# Fitting a minibinder to the strand edge of an archaeal enzyme

The binder covers a surface made mostly of β-strand, along with part of a neighboring helix, on an archaeal S-adenosylmethionine decarboxylase proenzyme. Treat every binding effect here as a prediction, since structures and outcomes alike are computed rather than measured.

Target sequence: MMVPRGHHIIGEVFADPEVLDDLEFIREVLLEATGIAGLNVLDVKFHKFEPVGVSGIILISESHVAIHTWPEDGYAAIDIFTCGDVEKCWEAYRHIISRMNVKHHIEMEIKRGLIEDEK

Starting binder, 91 residues: GKKFDEDEYIRMSYSSDGKTYLAILTPDKEIAAIAPVKNPDASKKDDVEYAKENAGDDDEPPEPPLDEGVDEDEYDLDEALKIMRVFAKLQ

The predicted pose of the binder on its target:
Amino acid sequence: MMVPRGHHIIGEVFADPEVLDDLEFIREVLLEATGIAGLNVLDVKFHKFEPVGVSGIILISESHVAIHTWPEDGYAAIDIFTCGDVEKCWEAYRHIISRMNVKHHIEMEIKRGLIEDEK
Amino acid sequence: GKKFDEDEYIRMSYSSDGKTYLAILTPDKEIAAIAPVKNPDASKKDDVEYAKENAGDDDEPPEPPLDEGVDEDEYDLDEALKIMRVFAKLQ
């Protein structure tokens, strides 16, 4: 039986370039998502690139929430990792998608630290 | 035919044009089940059990019973399956 040490949600998000280039909005949305999901924030770092693009990461007690945007492509990569309750990560992810008015998205869970239990 | 425990399956979803699809993957990232959904929050556990009972046909994964109110004619499962398979393989 494989027992994961952590869960990683990775998502491909397609949205309007102006949303994907709005650092203040993206920061607000990600912080909201951590609050709604009951995640304990330890540190926050966001950066606006020139001419376009936003990168952000929120460190939480068990994991992180991160985003990187390519407004020129209408695309963002989102990842949320936890060694705790993966349902909180899905809750946070769905909030982000909803608030950013995403046109298309695809996401999957990746299990990390799978260890085979030999009997 | 290796069987997997319920917590070994991988959850995946895809949405386009307001149409959402949920899929359950094996640890090997093969789609074990796929269904259109109206409420993506609602249909997780039953899909895993359905996939475990019907595993064995990787080319045409089983489709769990549709959620109430879903009109399958409004969805394109073949296109969604193709897109989701590509994404899963790239990971």

The binder's first strand pairs with the target's through backbone hydrogen bonds: binder R11, S13 and S15 meet target E109, E107 and H105, respectively. Two binder helices add further contacts. Each mutant is made from, and compared with, the reference: the best design so far. All mutations are in the binder.

## 1. What do I10L and L25P do?

Binder I10, in the first strand, rests against target E109, while L25, in the second, grazes target M108. The mutant is a far poorer predicted binder. It has no reliable pose. Proline lacks the backbone NH that strand pairing uses and may disrupt the binder's sheet, though either mutation could be responsible.

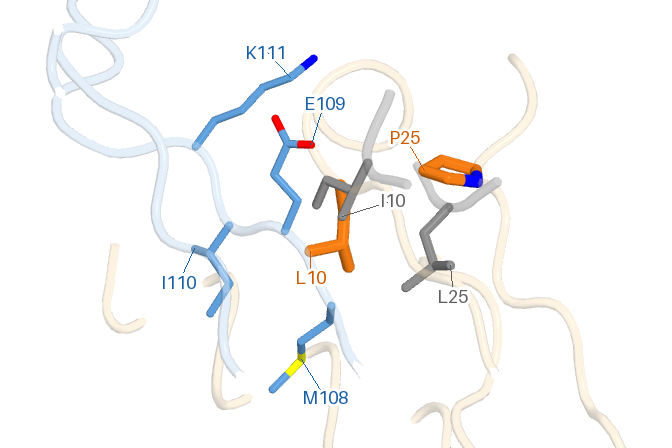
I10L and L25P beside target M108 to K111, with old side chains gray, new ones orange and target residues blue, as in all close-ups. The close-ups each come from a single predicted structure, whose polar contacts are dashed; the text goes by what most predictions agree on, which may be fewer bonds.

## 2. How do M12R and D17S fare?

Binder M12 lies against target I106 and M108; D17, in a loop, skims target K103 and H104. The modelled interaction gets much weaker, and the binder's placement becomes uncertain. Arginine's charge plausibly suits that hydrophobic pair poorly, but D17S is not tested separately.

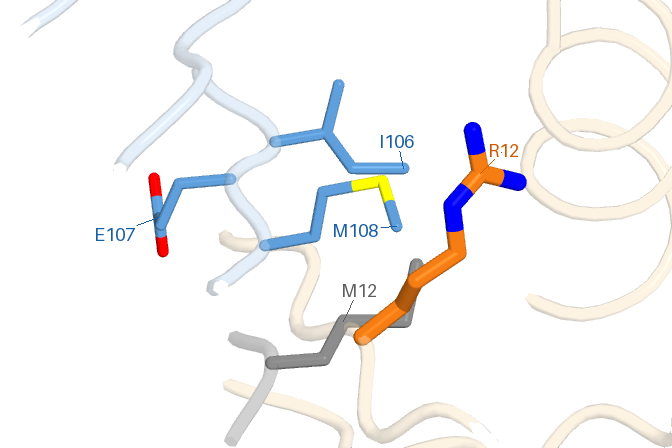
M12R with target I106, E107 and M108.

## 3. What follows from D7M and Y14L?

The loop residue D7 makes a backbone hydrogen bond to target K111, and the strand residue Y14 leans on target I106. The result is a large predicted loss. With no dependable pose to inspect, one can only suggest that leucine fails to replace tyrosine's broad, flat ring.

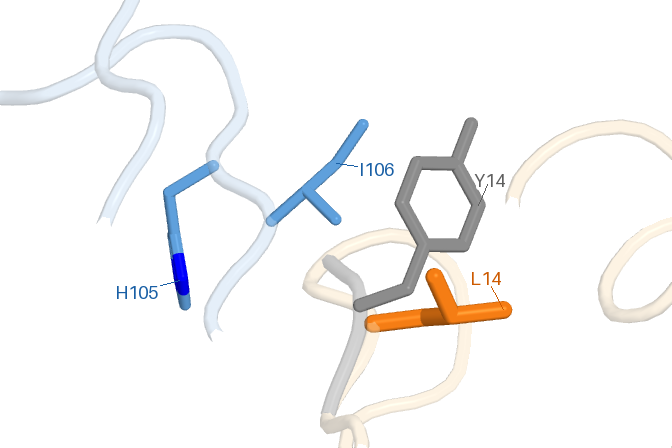
Y14L with target H105 and I106.

## 4. What about D7W and Y14T?

The same residues change, D7 at target K111 and Y14 at target I106. This pair is disfavored by the calculation. Binder T14 still touches I106 and hydrogen-bonds to the backbone of target H105, but W7 holds no steady contact. The lost loop bond or the smaller side chain at 14 could explain the decline.

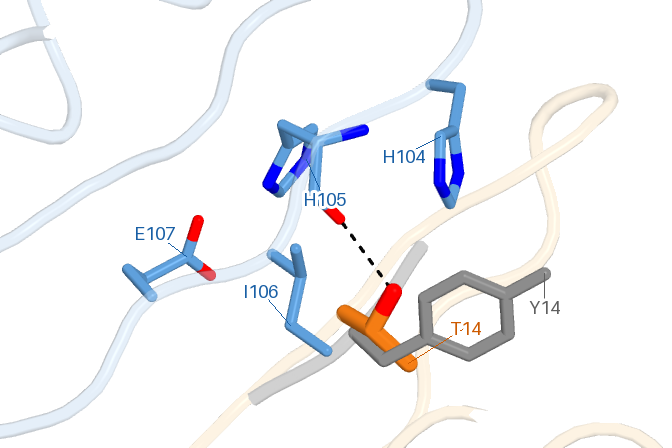
Y14T with target H104 to E107.

## 5. How does the binder respond to E8I and A88L?

Binder E8, in a loop, brushes target M2 and K111, and A88, in the second helix, just reaches target M108. The modelled interaction gets weaker. L88 now packs against M108, while I8 only grazes target K111 and L114. Three contacts disappear: binder D7 with target K111, S16 with target H104, and F87 with target E107. The added bulk may unsettle the wider fit.

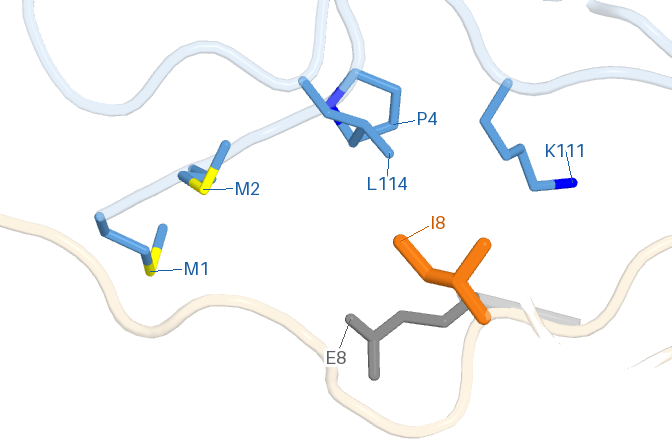
E8I with target M1, M2, P4, K111 and L114.

## 6. What if E8I is paired with M84F?

Like E8 near target M2 and K111, the helix residue M84 makes only glancing contact, in its case with target I106. The combination is computed to be strongly unfavorable. Yet I8 packs against target L114 and F84 against I106. These contacts do not explain the loss, and they show that more hydrophobic contact need not improve a design.

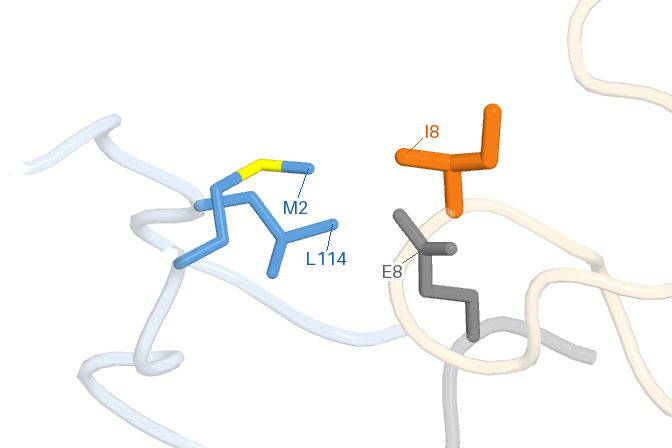
E8I with target M2 and L114, the old binder laid onto the new pose.

## 7. Where do M12Y and S15K lead?

Binder M12 sits on target I106 and M108, and S15 both pairs with and rests against target H105. The mutant is heavily disfavored by the calculation. No convincing pose emerges. Tyrosine may be too bulky at 12, or lysine too long at 15.

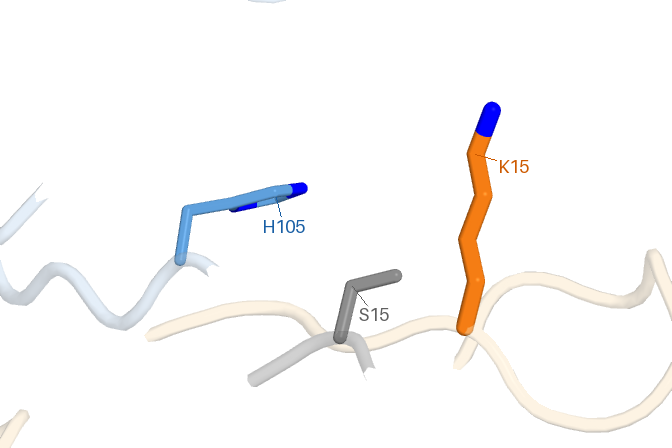
S15K with target H105, the mutant laid onto the reference pose.

## 8. What is the effect of S13T and Y14T?

Binder S13 holds target E107 through both backbone and side-chain hydrogen bonds, next to Y14 on target I106. A large predicted loss follows, with no trustworthy pose. Y14T left a defined complex in mutant 4, so suspicion falls on threonine's extra methyl at 13, although the differing partner mutations prevent a clean comparison.

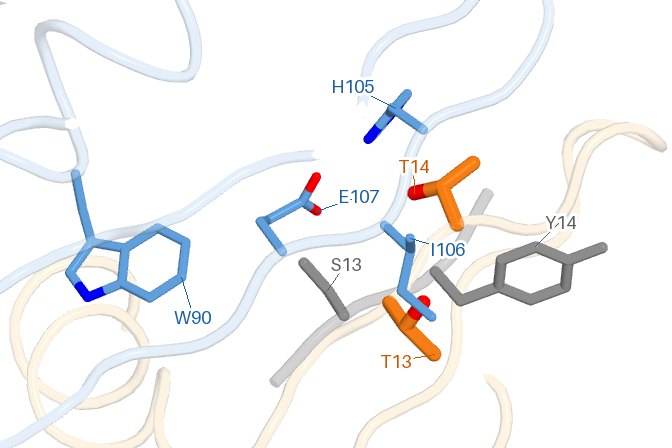
S13T and Y14T with target W90 and H105 to E107, the mutant laid onto the reference pose.

## 9. What comes of D5K and M12H?

The loop residue D5 lightly touches target M1, and M12 covers target I106 and M108. Predicted binding is about unchanged. K5 packs against M1, while H12 keeps both of methionine's contacts and adds a hydrogen bond to the backbone of target E107. A compact, often neutral ring seems to fit where arginine and tyrosine may not.

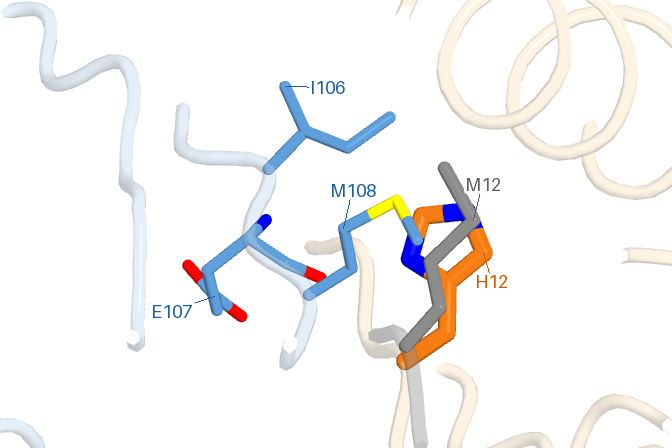
M12H with target I106, E107 and M108.

## 10. What happens with S16D and Q91N?

Binder S16 hydrogen-bonds to target H104, and the terminal Q91 lies against target I10 and M108. This mutant is a poorer predicted binder. D16 keeps the hydrogen bond, and binder D17 gains a backbone bond to target K103, but N91 retains only target I10. Asparagine, one carbon shorter, may be unable to reach M108.

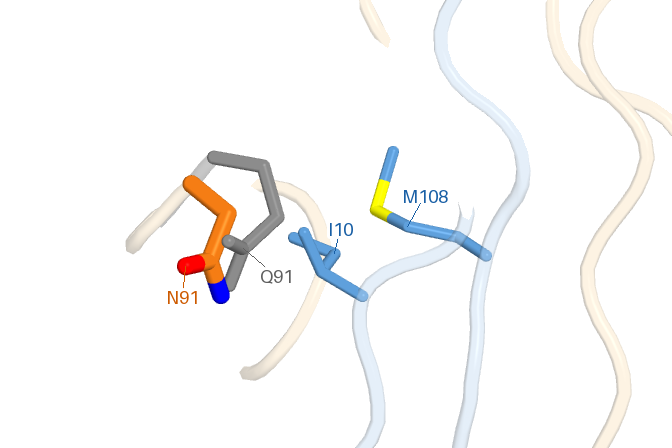
Q91N with target I10 and M108.

## 11. How do E8M and S15V compare with the reference?

E8 skims target M2 and K111, while S15 pairs with target H105. The modelled interaction stays about as strong. Binder M8 settles against target L114, V15 preserves both the pairing and the packing with H105, and binder A88 gains contact with target M108. Valine is small and suits strands, which may explain why it is tolerated.

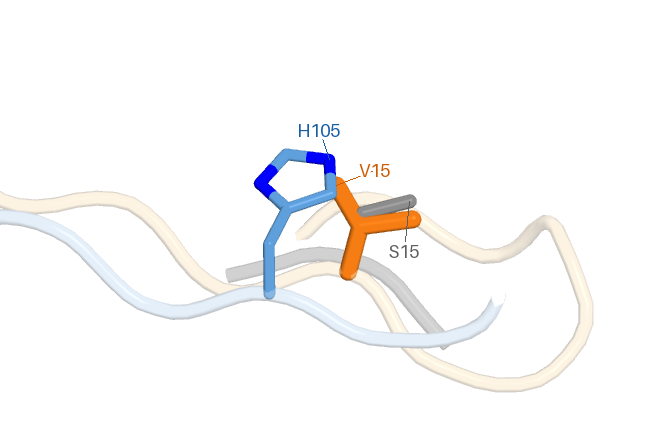
S15V with target H105.

## 12. What do Y14Q and F87R change?

Y14 touches target I106, and binder F87, in the second helix, spreads across target I10, E12, I106, E107 and M108. The pair is computed to be very unfavorable. The pose is unresolved, but removing two aromatic rings and adding a charge probably suits this partly hydrophobic patch badly.

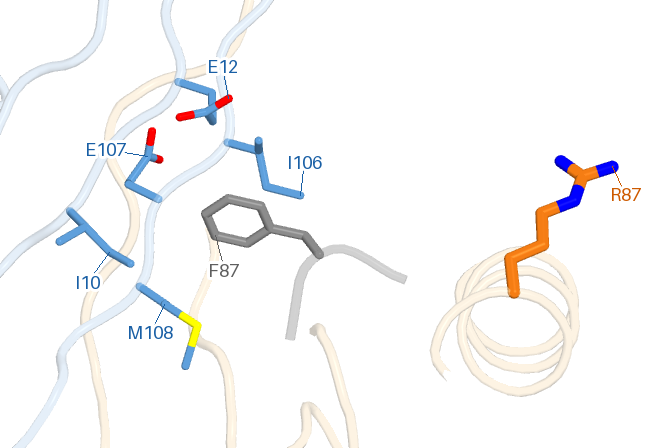
F87R with target I10, E12 and I106 to M108, the mutant laid onto the reference pose.

## 13. What results from K44F and F87V?

Binder K44, in the first helix, forms a salt bridge with target E87, and binder F87 covers the patch around target I106. The modelled interaction gets stronger, and this mutant becomes the reference. F44 has no steady target contact, and V87 touches only I106. Binder M12 loses I106, and binder R11 sits near the like charge of target R94. The contacts do not account for the gain.

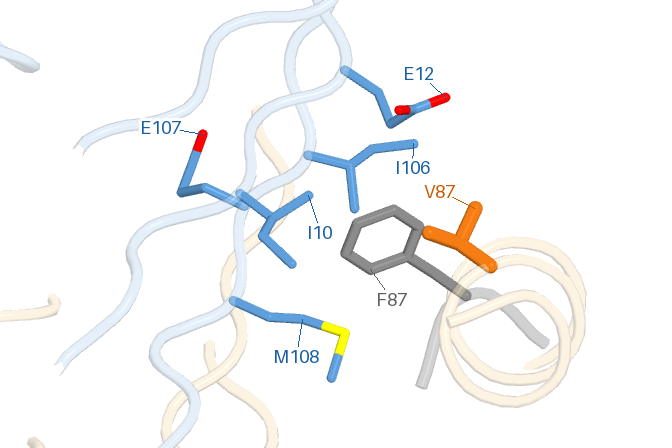
F87V with target I10, E12 and I106 to M108.

## 14. What do L25Y and D41N bring?

Binder L25 grazes target M108, while D41, in the first helix, makes a salt bridge with target R94. The mutant is a much poorer predicted binder, without a reliable pose. Asparagine removes the charge that complements R94, and tyrosine may crowd the binder's sheet; either could matter.

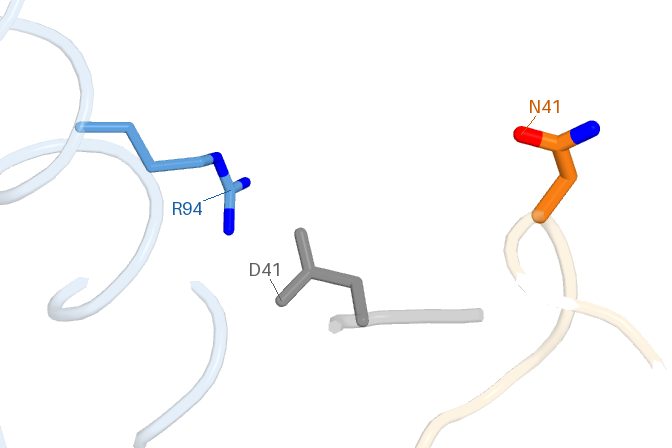
D41N with target R94, the mutant laid onto the reference pose.

## 15. How do E8N and A32L perform?

In the current reference, neither E8 in its loop nor A32 in the third strand steadily touches the target. The pair gives a predicted gain and is carried forward. N8 packs against target L114, while L32 makes no lasting contact. Binder D7 trades its bond to target K111 for one to the backbone of target M2, binder I10 gains target M108 and I110, and binder R11 no longer sits close to target R94. The loop may be better seated, though L32 could help indirectly.

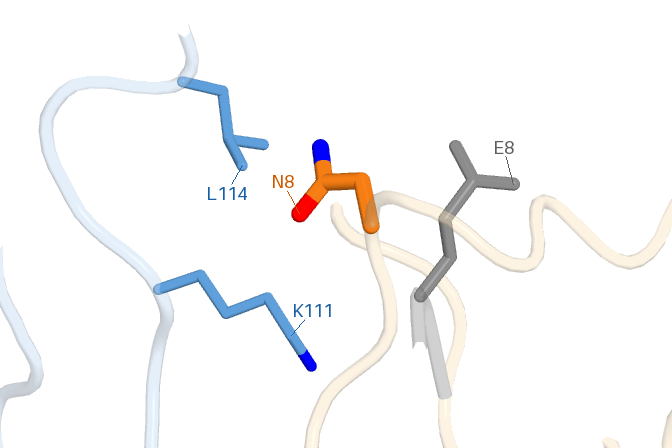
E8N with target K111 and L114.

## 16. What happens with D73E and V87F?

Binder D73, in a loop, has no steady target contact, and V87 touches target I106. The calculation shows no clear preference, so the reference stays. E73 remains off the interface. The restored F87 reaches target E12 and I106 to M108, and binder M12 regains I106. However, binder I10 loses target I110, and binder D41 nears the like charge of target E87. These effects may cancel, or the larger ring may simply add little.

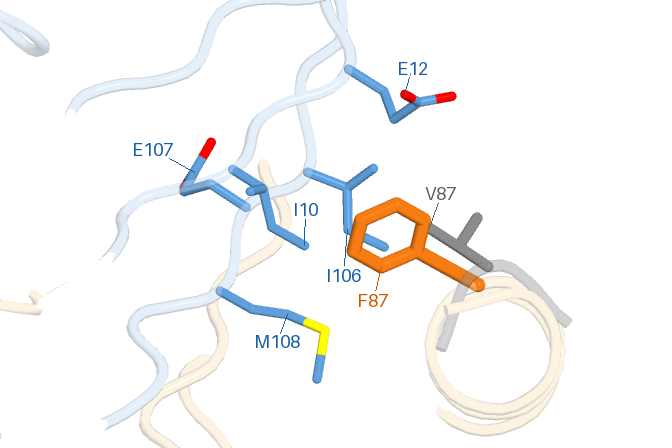
V87F with target I10, E12 and I106 to M108.

## 17. What about M12Y with S13H?

Binder M12 now rests on target M108, and S13 hydrogen-bonds to target E107. The predicted loss is large, and no firm pose is found. Both mutants containing M12Y fare this way, as do both that replace S13, suggesting limited room in the middle of the paired strand.

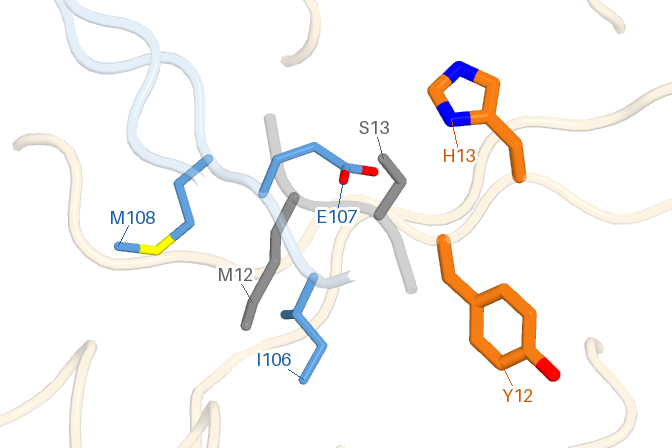
S13H and M12Y with target I106 to M108, the mutant laid onto the reference pose.

## 18. What is the effect of K3E and P62L?

Binder K3 and P62 both lie in loops with no steady target contact. The mutant is favored by the calculation and becomes the reference. Neither new side chain engages the target, and binder I10 loses target I110, so the contacts leave this gain unexplained.

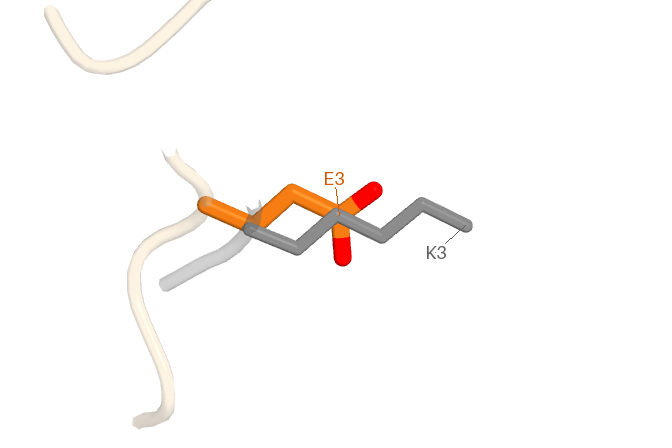
K3E, with no target residue close enough to be drawn.

## What does this target want from a binder?

The best design is mutant 18, a far better predicted binder than the start, with a confidently modelled interface. It carries K3E, E8N, A32L, K44F, P62L and F87V.

Final sequence: GKEFDEDNYIRMSYSSDGKTYLAILTPDKEILAIAPVKNPDASFKDDVEYAKENAGDDDEPLEPPLDEGVDEDEYDLDEALKIMRVVAKLQ

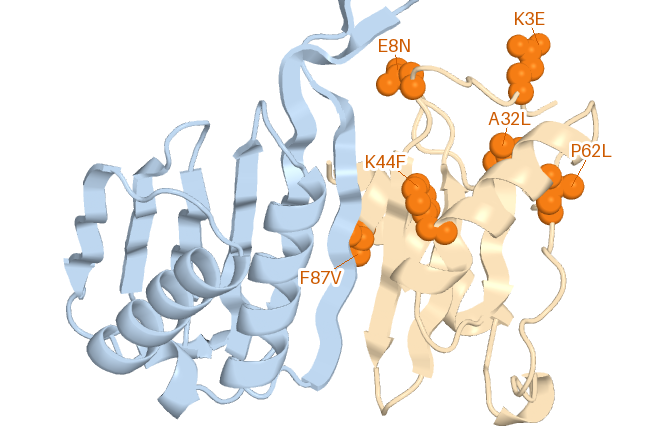
The final complex, with the target pale blue, the binder pale orange and side chains that differ from the start as orange spheres.

Because mutations come in pairs, lessons about single positions are inferences. Above all, the predictions favor an intact binder strand from I10 to S16, paired with target H105, E107 and E109. They favor serine at binder position 13 to bond with target E107, and a small residue, serine or valine, at 15. Over target I106 and M108, methionine or histidine fits at binder position 12. Tyrosine appears preferred at 14, where every replacement accompanies a predicted loss.

Around that strand, the favored design keeps binder D41 opposite target R94, binder Q91 against target I10 and M108, and binder N8 against target L114. Binder position 87 accepts valine or phenylalanine, while the K44 salt bridge appears dispensable.

The predictions argue against arginine at binder positions 12 and 87, tyrosine at 12, larger side chains at 13, lysine at 15, and proline or tyrosine at 25. Extra hydrophobic bulk at 84 or 88, tried only alongside E8I, is also disfavored.